# Fitting a nanobody to a phage tail tube protein

A tyrosine on one of the target's strands lies at the heart of this site, offering both an aromatic ring and a hydroxyl. The target is a phage tail tube protein from Burkholderiaceae, and the binder is a nanobody.

Target sequence: MAALNGRVILTVGGRRIATKESSARINIGGVEREPEVADDGSVHHRAKGIPGQIDVEILVPRGLKVKDIQDIEDTTIVAQADNGNTYVYRNAFTGKASEISEGRVQATFYGYCEEL

Starting nanobody: QVQLVESGGGSVQAGGSLRLSCVASGDTLSIFALGWFRQAPGKEREGVAALLKKGGMTYYADSVKGRFTVSLDNAKNTVYLQMNSLKPEDTALYYCAATLDKIGNPLRPSEFSYWGQGTQVTVSA

Modelled complex:
């Protein structure tokens, strides 16, 4: 897990979501997947992404419920750090989302991570 | 309710390989994550490798990355841990674990509700 200092711009399913400053931690873990053989016998490679995790404290905006975050099953998450690094999590879903206080949620997202 | 039975432990010399198996039964369709944990004498149980059934994503402790591989055979409800380049410090009782709940850390033992009996792995110098 790498801590991201400063502000992180988090986009979940195309919607910008505010985060607590310096709350994001990123893990770009796992191993590359093996090639997959399709049912028709062709060989193709799954898009190269490494299983990853992002832990972050988010501020749930008006119009969204904590349950809307908890129920994410397949989306794209983009995390843009102040240092210019951008991380994209594909096929991302919520692992755990716990309300710390009204509107503040400690969230874990899993997904295939690529650093741009 | 999930039941887990590990197998495949044993004694090997350093540099050797072992493959652990864990057969899950019961409410296996509801499993969110499967993991391998280990406990050496006098130490706390620690996460080794885990797999999230959604997406097939895998996670590893830093100490085993590149040497261990976790995999799942859904047809057999069996999770495997392939352990290569074994070291004496890998000596431990290895547990298979599962959870039906969404979790925030797949390598943390407290996130898992169902546990096997453990299988011993001993690596001699």
């Amino acid at each position: 897990m790498a801590a991201l200092n400063g502000r992180v711009i988090l986009t979940v399913g195309g919607r910008r979501i505010a985060t607590k400053e310096s709350s994001a931690r990123i893990n770009i873990g796992g191993v590359e997947r093996e090639p997959e053989v399709a049912d028709d016998g062709s060989v193709h490679h799954r898009a190269k992404g490494i299983p990853g995790q992002i832990d972050v404290e988010i501020l749930v905006p008006r119009g969204l419920k904590v349950k809307d975050i908890q129920d994410i099953e397949d989306t794209t998450i983009v995390a843009q750090a102040d240092n210019g690094n951008t991380y994209v999590y594909r096929n991302a879903f919520t692992g755990k989302a716990s309300e710390i206080s009204e509107g503040r949620v400690q969230a874990t997202f899993y997904g295939y991570c690529e650093e741009l | 309710q999930v039941q887990l039975v590990e197998s495949g432990g044993g004694s090997v010399q350093a540099g050797g390989s072992l493959r652990l198996s864990c057969v899950a039964s019961g409410d296996t369709l509801s499993i969110f994550a499967l993991g391998w944990f280990r406990q050496a004498p006098g130490k706390e149980r620690e996460g080794v490798a885990a797999l999230l059934k959604k997406g097939g994503m895998t996670y590893y402790a830093d100490s085993v990355k590149g040497r261990f591989t976790v995999s799942l055979d859904n047809a057999k409800n069996t999770v495997y841990l392939q352990m290569n380049s074994l070291k004496p410090e890998d000596t431990a009782l290895y547990y298979c674990a599962a959870t039906l709940d969404k979790i925030g850390n797949p390598l943390r033992p407290s996130e898992f509700s169902y546990w096997g009996q453990g299988t011993q792995v001993t690596v001699s110098a």

Numbering is sequential along each chain rather than by an antibody scheme. That tyrosine is target Y110, which forms an aromatic patch with F93 and Y112 beneath the binder's CDR loops. Every structure and binding outcome here is computed, not measured. Each trial makes replacements in the incumbent, the best binder design so far.

## Trial 1

Q: What do M57L in CDR2 and N105G in CDR3 do?

A: Predicted binding is stronger, and both replacements enter the incumbent. Leucine occupies methionine's place against target P51, F93, Y110, G111 and Y112, while binder position 105 only grazes Y110 before and after. The less flexible leucine may suit this hydrophobic patch, or glycine may relax CDR3, but their effects cannot be separated.

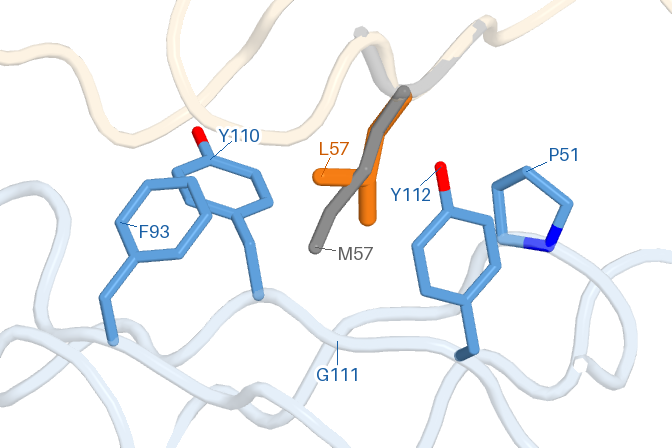
M57L is shown with the old side chain in gray, the new in orange, and target P51, F93, Y110, G111 and Y112 in blue. Only one of the repeated predictions is pictured each time, with dashes for its possible hydrogen bonds; a bond that most other predictions lack is treated as absent in the text.

## Trial 2

Q: How does L57F fare alongside E111I in CDR3?

A: The variant is a far poorer predicted binder, so the incumbent stays. Binder L57 rests on the aromatic patch and E111 only brushes target K96, but the variant has no reliable placement. Phenylalanine may be too bulky here, though losing the glutamate could also matter.

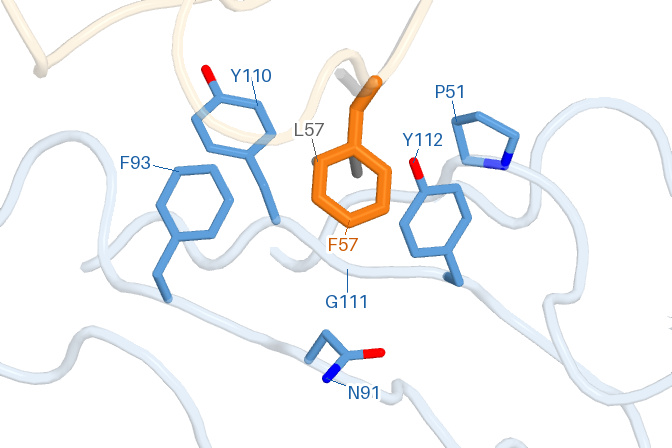
L57F is shown with target P51, F93, Y110 and Y112.

## Trial 3

Q: What follows from K54S and L57M, both in CDR2?

A: Predicted binding is much weaker, and neither is kept. Binder K54 lies against target E73 and F93 and hydrogen-bonds to the E73 backbone; the variant's contacts are uncertain. Since methionine at 57 fits the aromatic patch in the starting design, serine's short reach is the likelier, though unproven, cause.

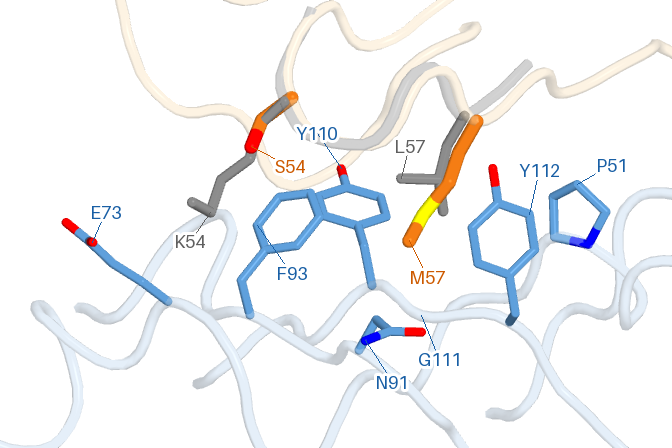
K54S and L57M appear with target P51, E73, F93 and Y110.

## Trial 4

Q: What happens with F32M in CDR1 and E111K in CDR3?

A: This design is far inferior by the score and is dropped. In the incumbent, F32 leans on target F93 and E111 skims target K96. No dependable complex emerges for the variant. Losing contact between aromatic rings could be responsible, as could bringing a positive charge near the target's lysine.

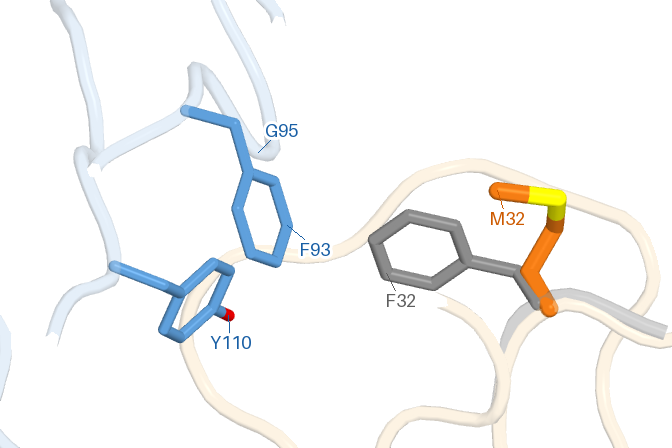
F32M is drawn beside target F93, G95 and Y110.

## Trial 5

Q: What does K54W do on its own?

A: The nanobody is predicted to bind far more weakly, so lysine stays. Tryptophan's contacts are unknown because the variant cannot be placed with confidence. A rigid double ring probably cannot mimic the slender lysine, which both lies along target F93 and reaches the backbone of E73 in a target loop.

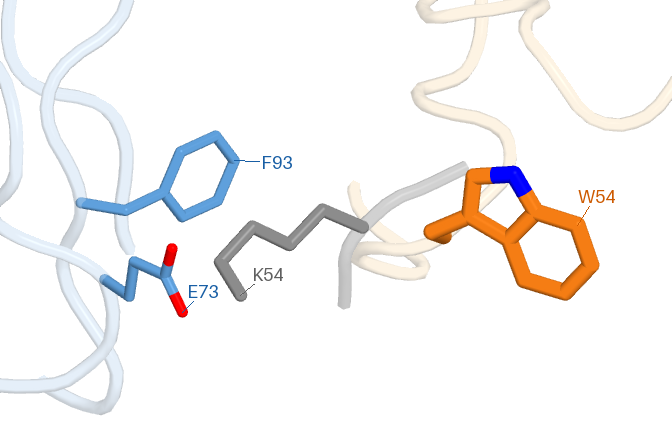
K54W is shown with target E73 and F93.

## Trial 6

Q: How does G104S in CDR3 affect the design?

A: It gives a better predicted binder, which becomes the incumbent. Serine keeps glycine's backbone hydrogen bond to target Q53 and adds packing against target T108. Binder F32 also gains contact with target Y110. The small side chain seems to fill spare room over the strands without disturbing the backbone's hold.

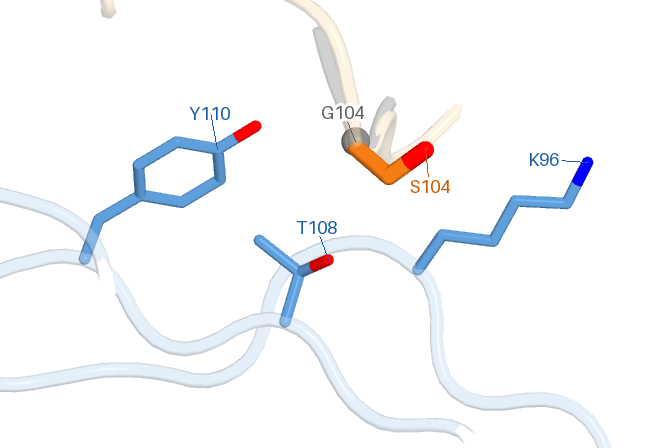
G104S appears among target K96, T108 and Y110.

## Trial 7

Q: What comes of G55F in CDR2 with I103Y in CDR3?

A: Predicted binding is far weaker, and the incumbent stands. Both original residues hydrogen-bond through their backbones, G55 to target Y112 and I103 to target K96 and Y110. The variant finds no convincing arrangement. Either new ring might obstruct the close approach those bonds require.

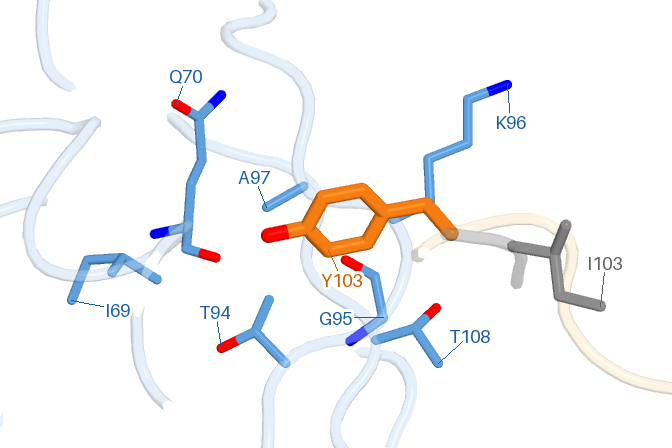
I103Y is shown near target Q70, G95, K96 and T108.

## Trial 8

Q: How do Y59I in CDR2 and G105L in CDR3 perform?

A: They make a much poorer predicted binder and are discarded. Binder Y59 covers target P51, G52 and Y110 and hydrogen-bonds to the G52 backbone, whereas G105 hardly meets Y110. The new contacts are unresolved. Isoleucine may be a poor substitute for a flat ring, or leucine may crowd CDR3.

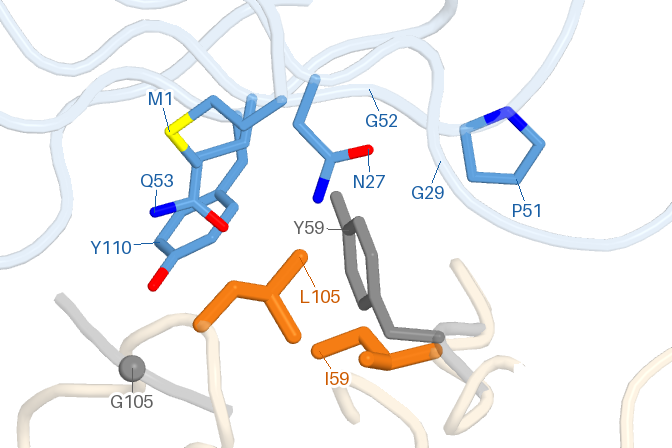
Y59I and G105L are drawn with target P51, G52, Q53 and Y110.

## Trial 9

Q: What is the effect of G56R in CDR2?

A: The result is far inferior by the score, so glycine remains. Binder G56 makes only glancing contact with target Y112, and the variant has no trustworthy binding geometry. Contacts alone do not explain the loss. Perhaps the loop needs glycine's flexibility or cannot house a long, charged side chain.

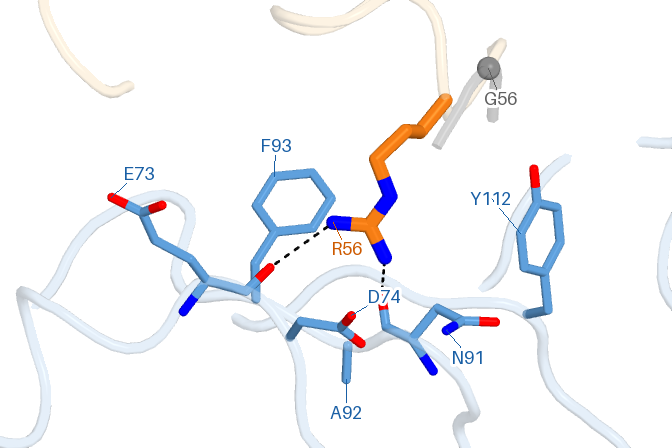
G56R appears with target E73, D74, F93 and Y112.

## Trial 10

Q: Where does K102G in CDR3 leave the design?

A: It is predicted to bind more weakly and is set aside. Lysine hydrogen-bonds to the backbone of Q70 in a target helix and rests on target G95; glycine merely brushes G95 and K96. Binder I103 shifts its backbone pairing from target K96 to G95, S104 picks up contact with K96, and F32 loses target Y110. The lysine may therefore help hold CDR3 in register.

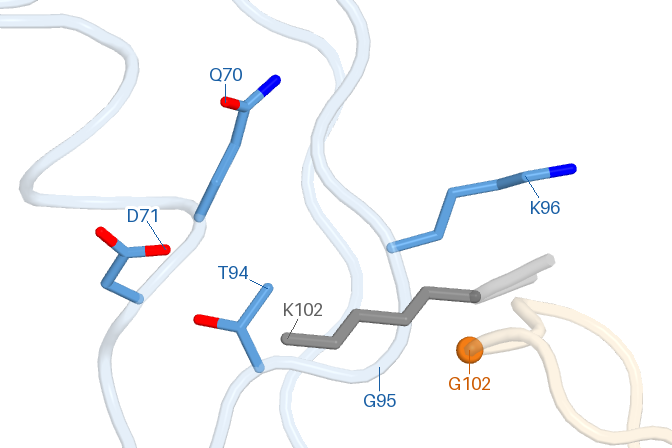
K102G is shown beside target Q70, G95 and K96.

## Trial 11

Q: What do L52V and Y59L do together in CDR2?

A: Predicted binding is much weaker, leaving the incumbent unchanged. Binder L52 presses on target F93 and Y110, and Y59 spans target P51, G52 and Y110. The variant yields no reliable complex. Both replacements are hydrophobic but smaller, so either might leave a gap over the strands.

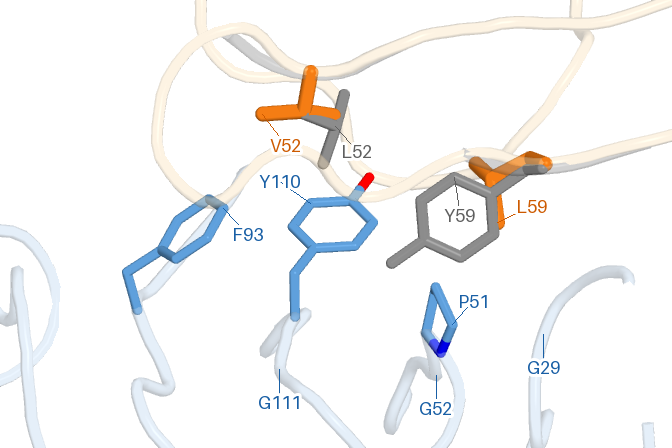
L52V and Y59L appear with target P51, G52, F93 and Y110.

## Trial 12

Q: How does P106S in CDR3 compare with the incumbent?

A: It is a far poorer predicted binder, and proline is retained. Binder P106 sits against target Y110, while the serine variant cannot be positioned reliably. Proline's ring packs well on aromatics and stiffens a loop, so a small polar residue plausibly gives up both benefits.

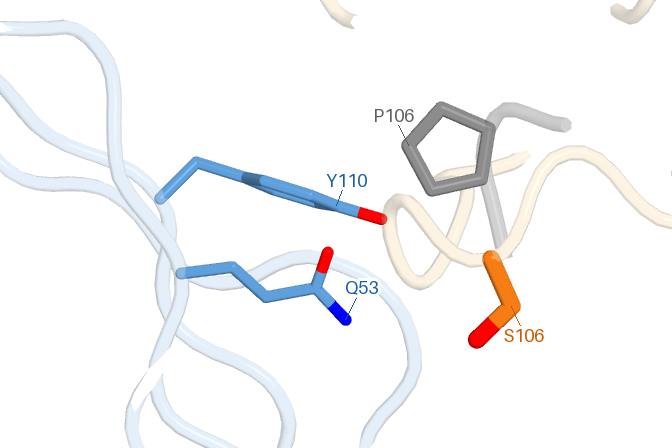
P106S is drawn with target Q53 and Y110.

## Trial 13

Q: What results from Y59F in CDR2 and D101S in CDR3?

A: The design is predicted to bind more tightly, and both replacements join the incumbent. Phenylalanine loses tyrosine's hydrogen bond to target G52 but still covers P51, G52 and Y110, and now meets G29 in a target loop. Binder framework residue Y60 gains a backbone-to-backbone hydrogen bond with G29.

Removing the hydroxyl may let this region settle closer. Binder position 101 has no steady target contact in either form, but an indirect contribution from serine remains possible.

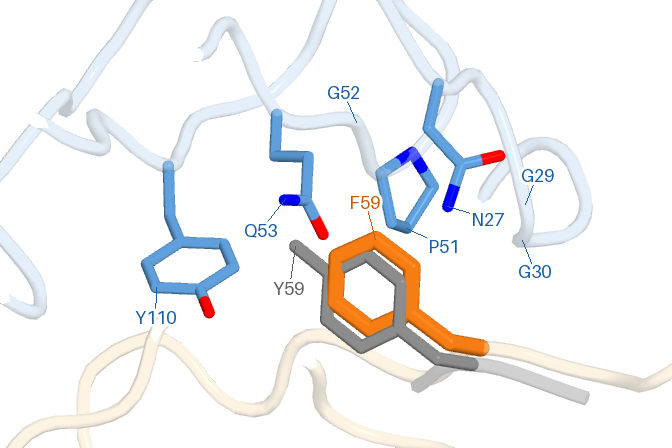
Y59F is shown among target G29, P51, G52 and Y110.

## Trial 14

Q: How does the design respond to G56Y and L57N in CDR2?

A: It is far inferior by the score, and neither replacement is kept. The incumbent's G56 skims target Y112 and its L57 nestles in the aromatic patch; the variant lacks a credible placement. Burying polar asparagine there could be costly, and so could forcing tyrosine into a glycine position.

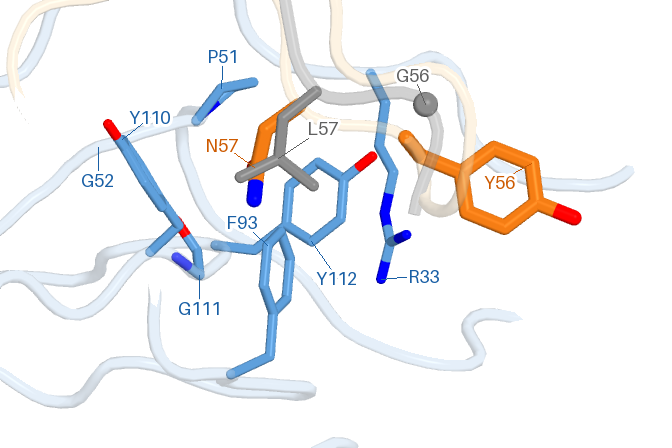
G56Y and L57N appear beside target P51, F93, Y110 and Y112.

## Trial 15

Q: What about L52N with G55T, also in CDR2?

A: The variant is predicted to bind much more weakly, so the incumbent holds. Binder L52 contacts target F93 and Y110, and the G55 backbone bonds to target Y112. With no dependable structure for the variant, the cause could be a polar group facing the rings, a branched threonine straining the loop, or both.

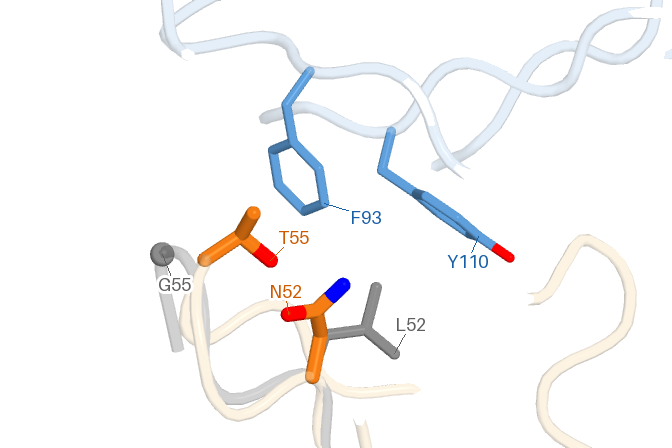
L52N and G55T are shown with target F93 and Y110.

## Trial 16

Q: What does G56V in CDR2 change?

A: Predicted binding is weaker, and glycine stays. Where glycine only grazes target Y112, valine forms a backbone hydrogen bond to it. However, binder K54 loses its hold on target E73 and F93, and binder K53 takes over, with a salt bridge and hydrogen bond to E73 and packing on F93. The loop appears to rearrange at a cost that the new bonds do not repay.

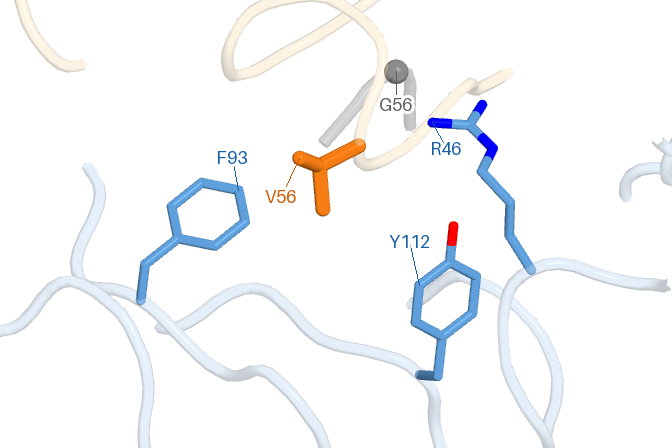
G56V is drawn near target R46, F93 and Y112.

## Trial 17

Q: How does G55E in CDR2 fare?

A: It gives a far poorer predicted binder and is not adopted. The backbone of binder G55 hydrogen-bonds to target Y112, whereas the glutamate variant has no well-defined placement. Together with the paired trials of phenylalanine and threonine, this suggests that the position lacks room for a side chain or needs glycine's backbone freedom.

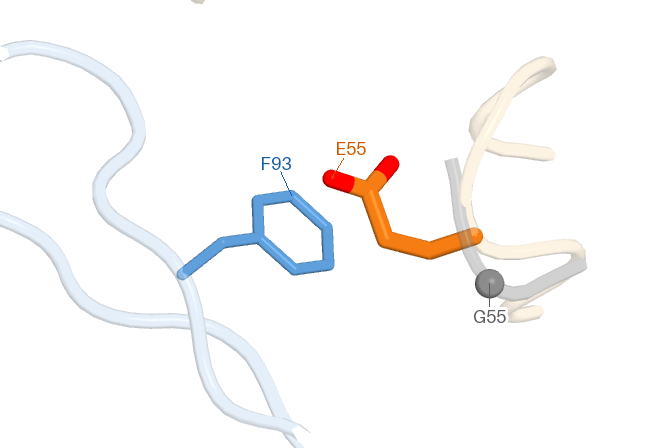
G55E is shown with target F93.

## The resulting design

The overall best is the incumbent from trial 13, carrying M57L, Y59F, D101S, G104S and N105G. Its predicted binding is far stronger than that of the starting nanobody, and its interface is modelled with confidence.

Final nanobody: QVQLVESGGGSVQAGGSLRLSCVASGDTLSIFALGWFRQAPGKEREGVAALLKKGGLTFYADSVKGRFTVSLDNAKNTVYLQMNSLKPEDTALYYCAATLSKISGPLRPSEFSYWGQGTQVTVSA

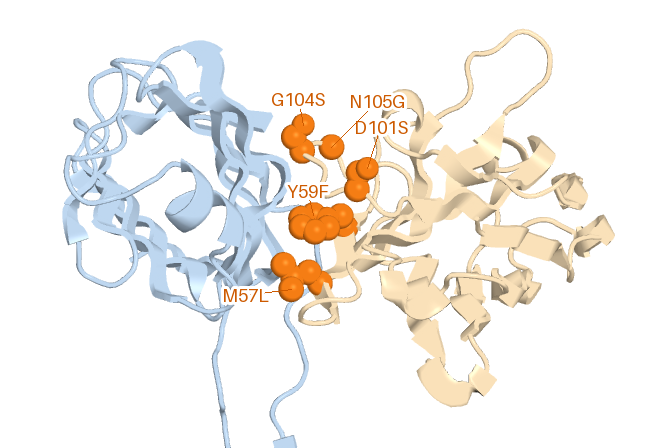
The whole final complex shows the target in pale blue and the binder in pale orange, with side chains that differ from the start as orange spheres.

## What this target wants from a binder

The predictions favor hydrophobic cover over target F93 and Y110, supplied by binder F32, L52, L57, F59 and P106. Leucine appears to suit 52 and 57, and an aromatic ring 32 and 59, with no hydroxyl needed at 59. Of these positions, only 106 is tested alone, so the other preferences are tentative.

Around that core, the predictions favor hydrogen bonds involving backbone atoms. Long lysines at binder 54 and 102 reach the main chain of target E73 and Q70, while the backbones of binder G55, Y60, I103 and S104 fasten the edges. Serine at 104 adds a useful contact with target T108.

The predictions argue against replacing binder glycines 55 and 56, trading away either lysine, or losing P106. Less certainly, they also disfavor smaller or polar residues over the aromatic patch and extra bulk at binder 57.